The target was a carrier domain-containing protein from Actinomycetes, with this sequence: MASTGIEDVRTWILSRHPERDSLSPDENLIESRLVDSLSFVELVYAIEGASGVEIDFDTIDIQDFQTLSAIEKAFFVTV

Starting antibody Fv, with heavy (HC) and light (LC) chains each numbered sequentially: VH: QVQLVQSGAEVKKPGASVKVSCKAFGYTFTERAMHWVRQAPGQGLEWVGWIKNKNGTTNYAQKFQGRVTMTRDTSISTAYMELSRLRSDDTAVYYCARNLIDIGALAIWGQGTMVTVSS VL: DIQMTQSPSSVSASVGDRVTIACRASESISFFLNWYQQRPGKAPQLLIYAADHLDSGVPSRFSGSGSGTDFTLTINSLQPEDFATYYCQQNFSQPPTFGGGTKLEIK

All structures and binding outcomes here were predicted by computation, not measured.

## Mutant 1: LC 32 and 92

LC p.Phe32Val/p.Phe92Arg replaced two aromatic residues. Phe32, in CDR-L1, lay against target Ile30, Phe40 and Ile62. Phe92, in CDR-L3, contacted target Ile62, Gln63 and Gln66, with a backbone hydrogen bond to Ile62. The mutant scored below its parent, the starting design. It could not be placed reliably, but losing aromatic cover over a hydrophobic patch was a plausible cause.

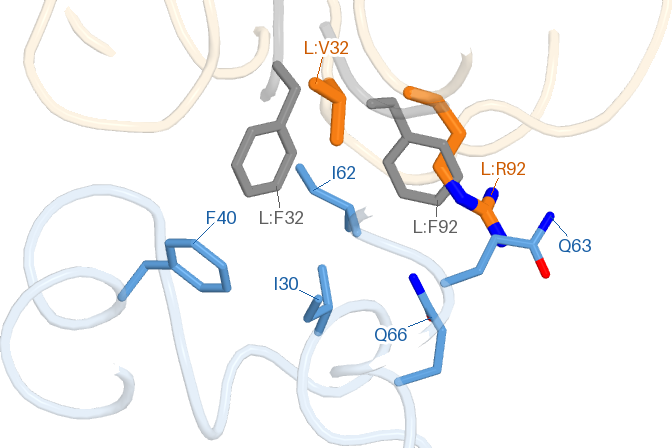
LC p.Phe32Val/p.Phe92Arg is shown with old side chains gray, new ones orange, and target Ile30, Phe40, Ile62, Gln63 and Gln66 blue. The close-ups each come from a single predicted structure, whose polar contacts are dashed; the text follows the consensus of the predictions, so the two can differ.

## Mutant 2: LC 30 and 93

LC p.Ser30Glu/p.Ser93Thr altered Ser30, which grazed target Ile30, and Ser93, which hydrogen-bonded to target Gln63. The pair was predicted to be neutral and was not kept. Its contacts remained uncertain.

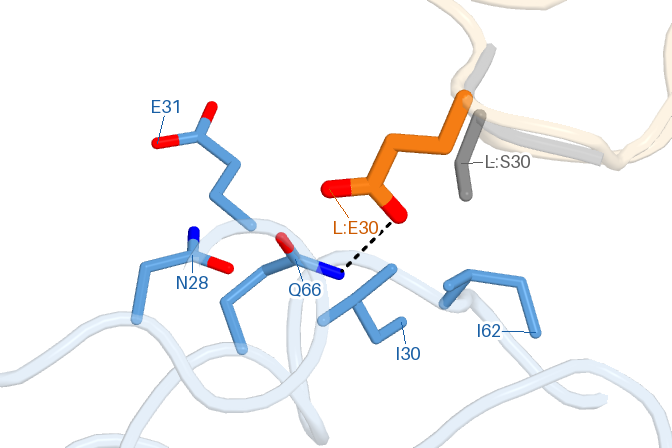
LC p.Ser30Glu is shown near target Asn28, Ile30 and Glu31.

## Mutant 3: HC 33

HC p.Ala33Lys lengthened a CDR-H1 residue that sat against target Asp58 and hydrogen-bonded to it through the backbone. The calculation disfavored it. No dependable pose emerged, but lysine may have been too large for the space, despite a charge complementary to aspartate.

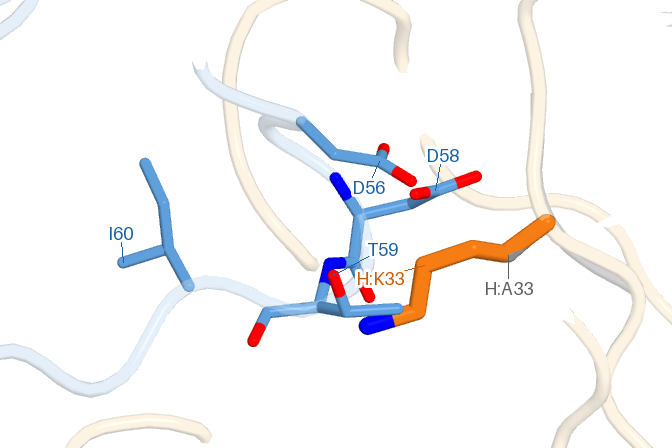
HC p.Ala33Lys is overlaid on the parent's pose beside target Asp56, Asp58, Thr59 and Ile60.

## Mutant 4: HC 101 and 102, LC 93

HC p.Ile101Leu/p.Asp102Tyr, in CDR-H3, came with LC p.Ser93Glu. HC Ile101 had brushed target Phe57, HC Asp102 had contacted target Val41 and hydrogen-bonded to Tyr45, and LC Ser93 had bonded to target Gln63. The predicted effect was negative. The geometry was unresolved, and no single mutation could be blamed.

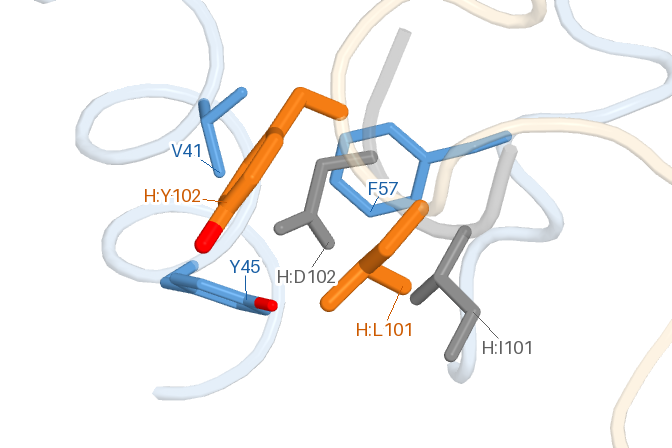
HC p.Ile101Leu/p.Asp102Tyr is shown with target Val41, Tyr45 and Phe57.

## Mutant 5: HC 102

HC p.Asp102Val removed the carboxylate that bonded to target Tyr45 beside Val41. It scored about level with the parent, which was retained. The pose was uncertain, but valine's side chain cannot hydrogen-bond, so that bond appeared dispensable.

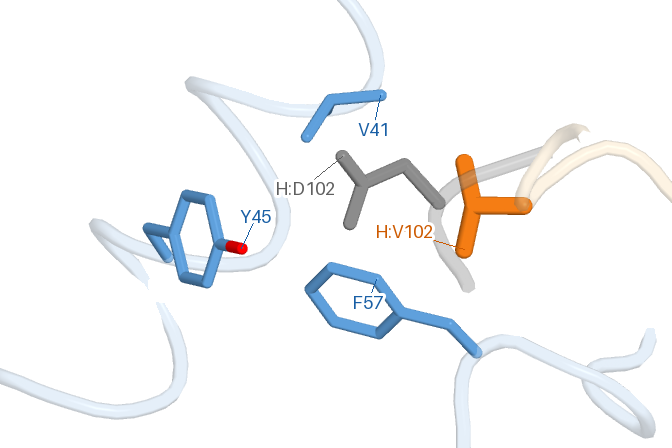
HC p.Asp102Val is shown with target Val41, Tyr45 and Phe57.

## Mutant 6: LC 31 and 53

LC p.Phe31Trp/p.His53Lys changed Phe31, which rested on target Asp36 and Ser37, and His53 of CDR-L2, which just reached target Ser37. The pair was predicted to be beneficial, and this mutant became the parent.

LC Trp31 kept the old contacts and added target Ile30, Arg33 and Val35, while LC Lys53 met target Leu38. Hydrogen bonds from HC His35, LC Ser93 and LC Gln94 disappeared. Broader packing by the indole may have outweighed those losses, though lysine could also have suited this acidic target.

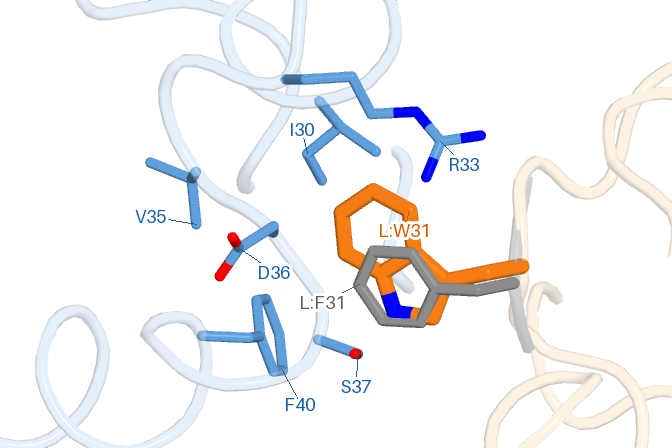
LC p.Phe31Trp is shown with target Ile30, Arg33, Val35, Asp36 and Ser37.

## Mutant 7: HC 50, 99 and 102

In HC p.Trp50Pro/p.Asn99Thr/p.Asp102Leu, the old residues had respectively touched target Thr59, hydrogen-bonded to Asp58, and engaged Val41 and Tyr45. The set was predicted to destabilize the complex. The replacements kept those partners except Tyr45. Since HC Val102 had been tolerated, that loss was a weak explanation, and proline may instead have disturbed the base of CDR-H2.

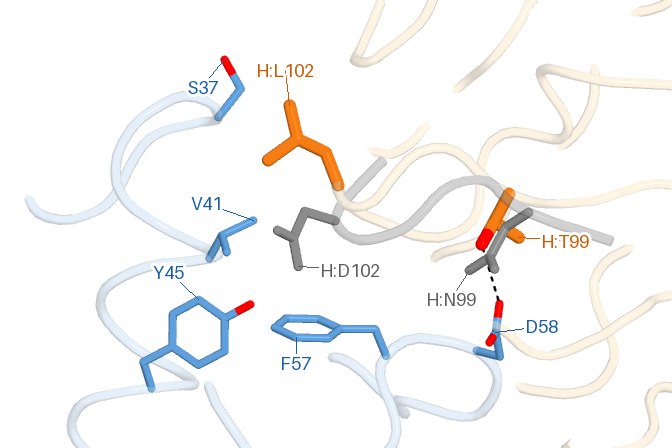
HC p.Asn99Thr/p.Asp102Leu is shown with target Val41, Tyr45 and Asp58.

## Mutant 8: LC 31

LC p.Trp31Glu exchanged the indole spanning target Ile30, Arg33 and Val35 through Ser37 for a carboxylate. It was predicted to be deleterious. Glutamate formed a salt bridge with target Arg33 and hydrogen-bonded to Ser37, but covered less of the loop. Polar groups must give up water to pair, so these bonds probably could not repay the lost packing.

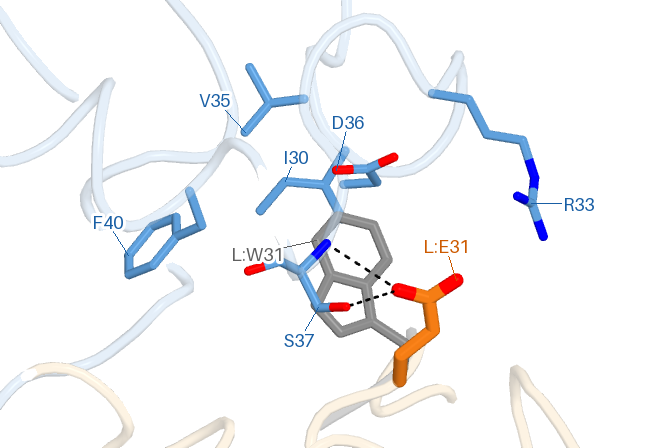
LC p.Trp31Glu is shown with target Ile30, Arg33 and Ser37.

## Mutant 9: LC 92 and 93

LC p.Phe92Val/p.Ser93Lys altered neighbors in CDR-L3. Phe92 lay on target Ile62 and Gln63 and bonded to the Ile62 backbone, while Ser93 now only skimmed target Asp61 and Gln63. The mutant scored far below the parent. Its binding mode was unclear, but losing the ring may have cost packing or changed the loop's shape.

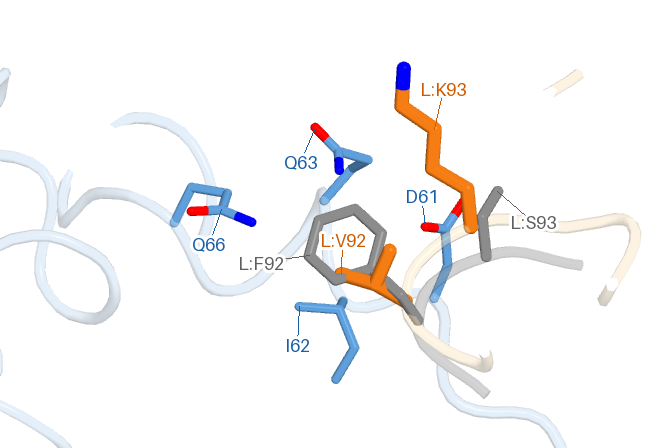
LC p.Phe92Val/p.Ser93Lys is shown with target Asp61, Ile62, Gln63 and Gln66.

## Mutant 10: LC 96

LC p.Pro96Arg replaced a CDR-L3 residue with no lasting target contact. The calculation favored it, and it was carried forward. Arginine hydrogen-bonded to the backbone of target Asp58 and Ile60, and its long reach to these carbonyls likely explained the gain. Elsewhere, LC Trp31 reached target Phe40, LC Lys53 bonded to target Ser37, and HC Asn99 settled against target Asp58.

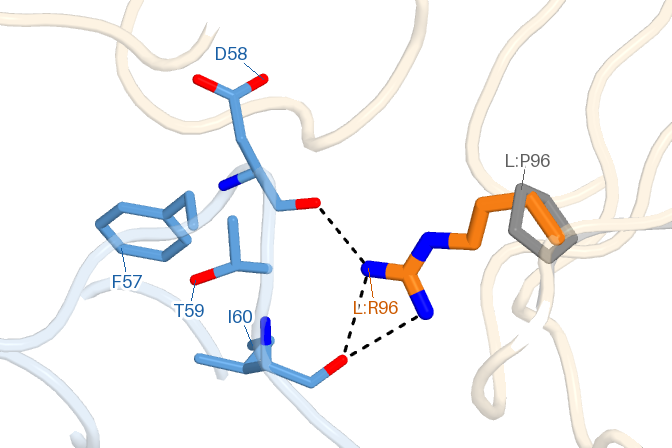
LC p.Pro96Arg is shown with target Phe57, Asp58, Thr59 and Ile60.

## Mutant 11: LC 31, 91 and 96

LC p.Trp31Phe/p.Asn91Val/p.Arg96Phe changed the indole covering target Ile30, Asp36, Ser37 and Phe40, an asparagine grazing target Ile62, and the arginine bonded to the target backbone. The predicted effect was strongly negative. LC Phe31 retained only target Asp36 and Ser37, LC Val91 still grazed target Ile62, and LC Phe96 scarcely met target Ile60. Reduced packing and the missing arginine bonds were the likely causes.

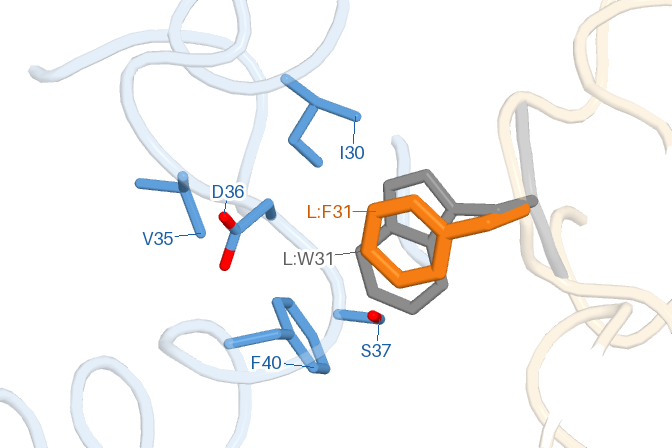
LC p.Trp31Phe is shown with target Ile30, Asp36, Ser37 and Phe40.

## Mutant 12: LC 91

LC p.Asn91Val changed only the asparagine at the edge of target Ile62. It was predicted to be neutral and was not adopted. Valine remained marginal to the interface, although some packing elsewhere, against target Leu38, Phe40 and Val41, was lost. This pointed to LC positions 31 and 96, singly or together, as the main problem in mutant 11.

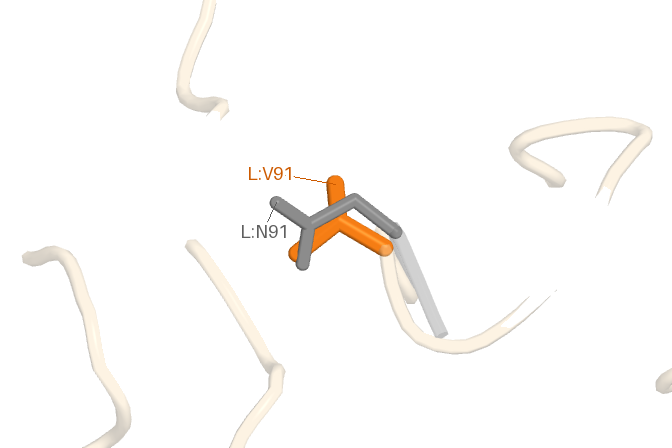
LC p.Asn91Val is shown with no target residue near enough to draw.

## Mutant 13: HC 104

HC p.Gly104Leu added a side chain where CDR-H3 had only brushed target Phe57. The calculation showed no clear preference, so the parent stayed. Leucine nestled against target Phe40, Phe57 and Ile60, and HC His35 regained its bond to the target Asp58 backbone, while HC Asp102 lost contact with target Phe57. The added contacts did not explain the unchanged outcome.

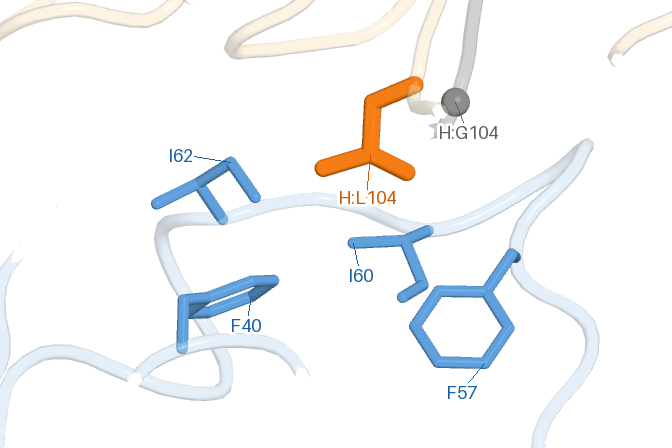
HC p.Gly104Leu is shown with target Phe40, Phe57, Ile60 and Ile62.

## Mutant 14: HC 57, 101 and 104

HC p.Thr57Glu/p.Ile101Glu/p.Gly104Leu combined the same mutation beside target Phe57 with changes at CDR-H2 and CDR-H3 positions that lacked persistent target contacts. The set was predicted to stabilize the complex and gave the next parent.

HC Leu104 lay against target Phe40 and Phe57, but neither glutamate engaged the target steadily. Target Asp58 gained a salt bridge with HC Arg32, and its backbone bonded to HC His35 instead of LC Arg96. LC Phe92 lost contact with target Gln63. Because leucine alone had been neutral, one or both glutamates presumably contributed, perhaps by positioning the loops.

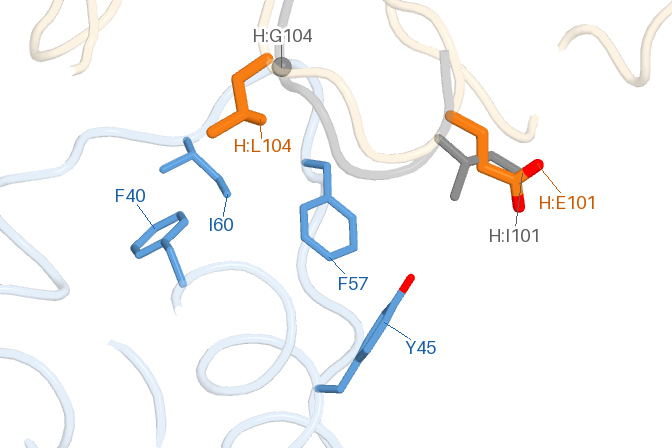
HC p.Ile101Glu/p.Gly104Leu is shown with target Phe40, Tyr45, Phe57 and Ile60.

## Mutant 15: LC 30

LC p.Ser30Trp enlarged a CDR-L1 residue that lightly touched target Ile30. It scored below the parent. Tryptophan spread over target Ile30, Ile62 and Gln66 with no contact lost elsewhere, so the contacts left the decline unexplained.

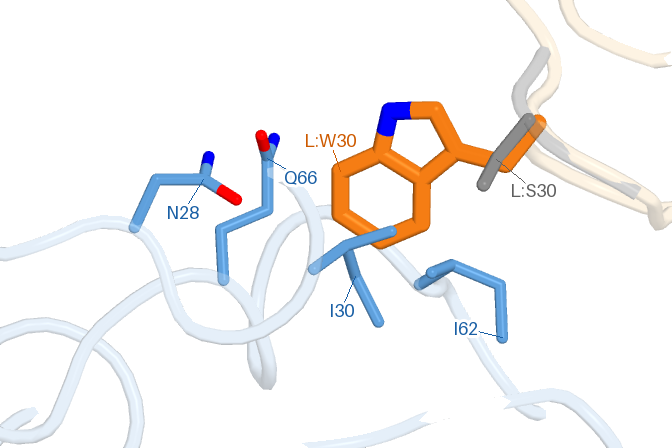
LC p.Ser30Trp is shown with target Asn28, Ile30, Ile62 and Gln66.

## Mutant 16: HC 31 and 99, LC 92

HC p.Glu31Asp/p.Asn99Ser came with LC p.Phe92Glu. HC Glu31 had skimmed target Asp58, HC Asn99 had packed against and hydrogen-bonded to it, and LC Phe92 had held target Ile62 through packing and a backbone bond. The combination was predicted to be deleterious.

HC Asp31 brushed target Asp56, and HC Ser99 still bonded to target Asp58 but no longer packed against it. LC Glu92 kept both kinds of contact with target Ile62. Placing a charge beside that hydrophobic residue may have been costly, though this mutation was not tested alone.

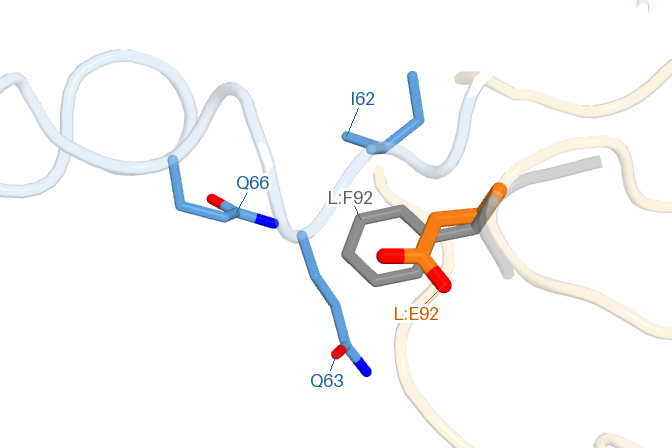
LC p.Phe92Glu is shown with target Ile62, Gln63 and Gln66.

## What the predictions favored

Mutant 14 was the best design, scoring far above the start with a confidently modelled interface. It carried HC p.Thr57Glu/p.Ile101Glu/p.Gly104Leu and LC p.Phe31Trp/p.His53Lys/p.Pro96Arg.

Its sequence was: VH: QVQLVQSGAEVKKPGASVKVSCKAFGYTFTERAMHWVRQAPGQGLEWVGWIKNKNGETNYAQKFQGRVTMTRDTSISTAYMELSRLRSDDTAVYYCARNLEDILALAIWGQGTMVTVSS VL: DIQMTQSPSSVSASVGDRVTIACRASESISWFLNWYQQRPGKAPQLLIYAADKLDSGVPSRFSGSGSGTDFTLTINSLQPEDFATYYCQQNFSQPRTFGGGTKLEIK

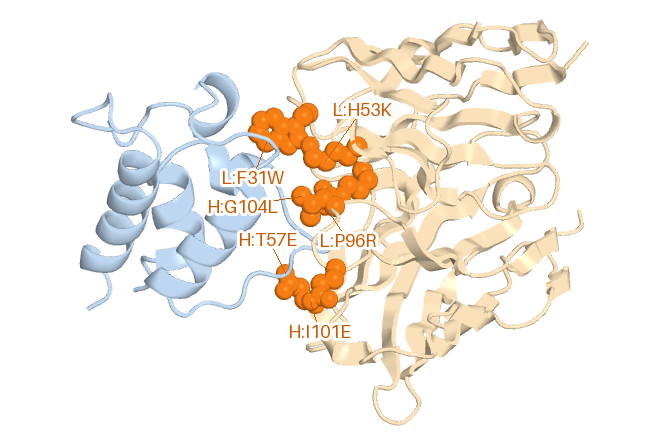
The whole final complex is shown with the target pale blue, the binder pale orange, and side chains that differ from the start as orange spheres.

The predictions favored aromatic cover over target Ile30, Phe40, Ile62 and the Asp36–Ser37 loop. This meant tryptophan at LC 31, introduced alongside LC Lys53, and phenylalanine at LC 32 and 92, although those phenylalanines were only ever changed in combinations.

Along the acidic target loop from Glu54 to Ile60, the preferred partners were mostly basic residues and hydrogen-bond donors. LC Arg96 had the clearest support, and HC Arg32, His35, Lys52, Lys54 and Asn99 also lined this loop, together with HC Trp50 and a small residue at HC 33. Leucine at HC 104 was favored only when introduced with the glutamates, while valine was tolerated at HC 102 and LC 91.

The calculations argued against lysine at HC 33, tryptophan at LC 30, glutamate at LC 31, and combinations that removed the LC 32 or 92 ring. Extra contacts alone did not ensure better predicted binding.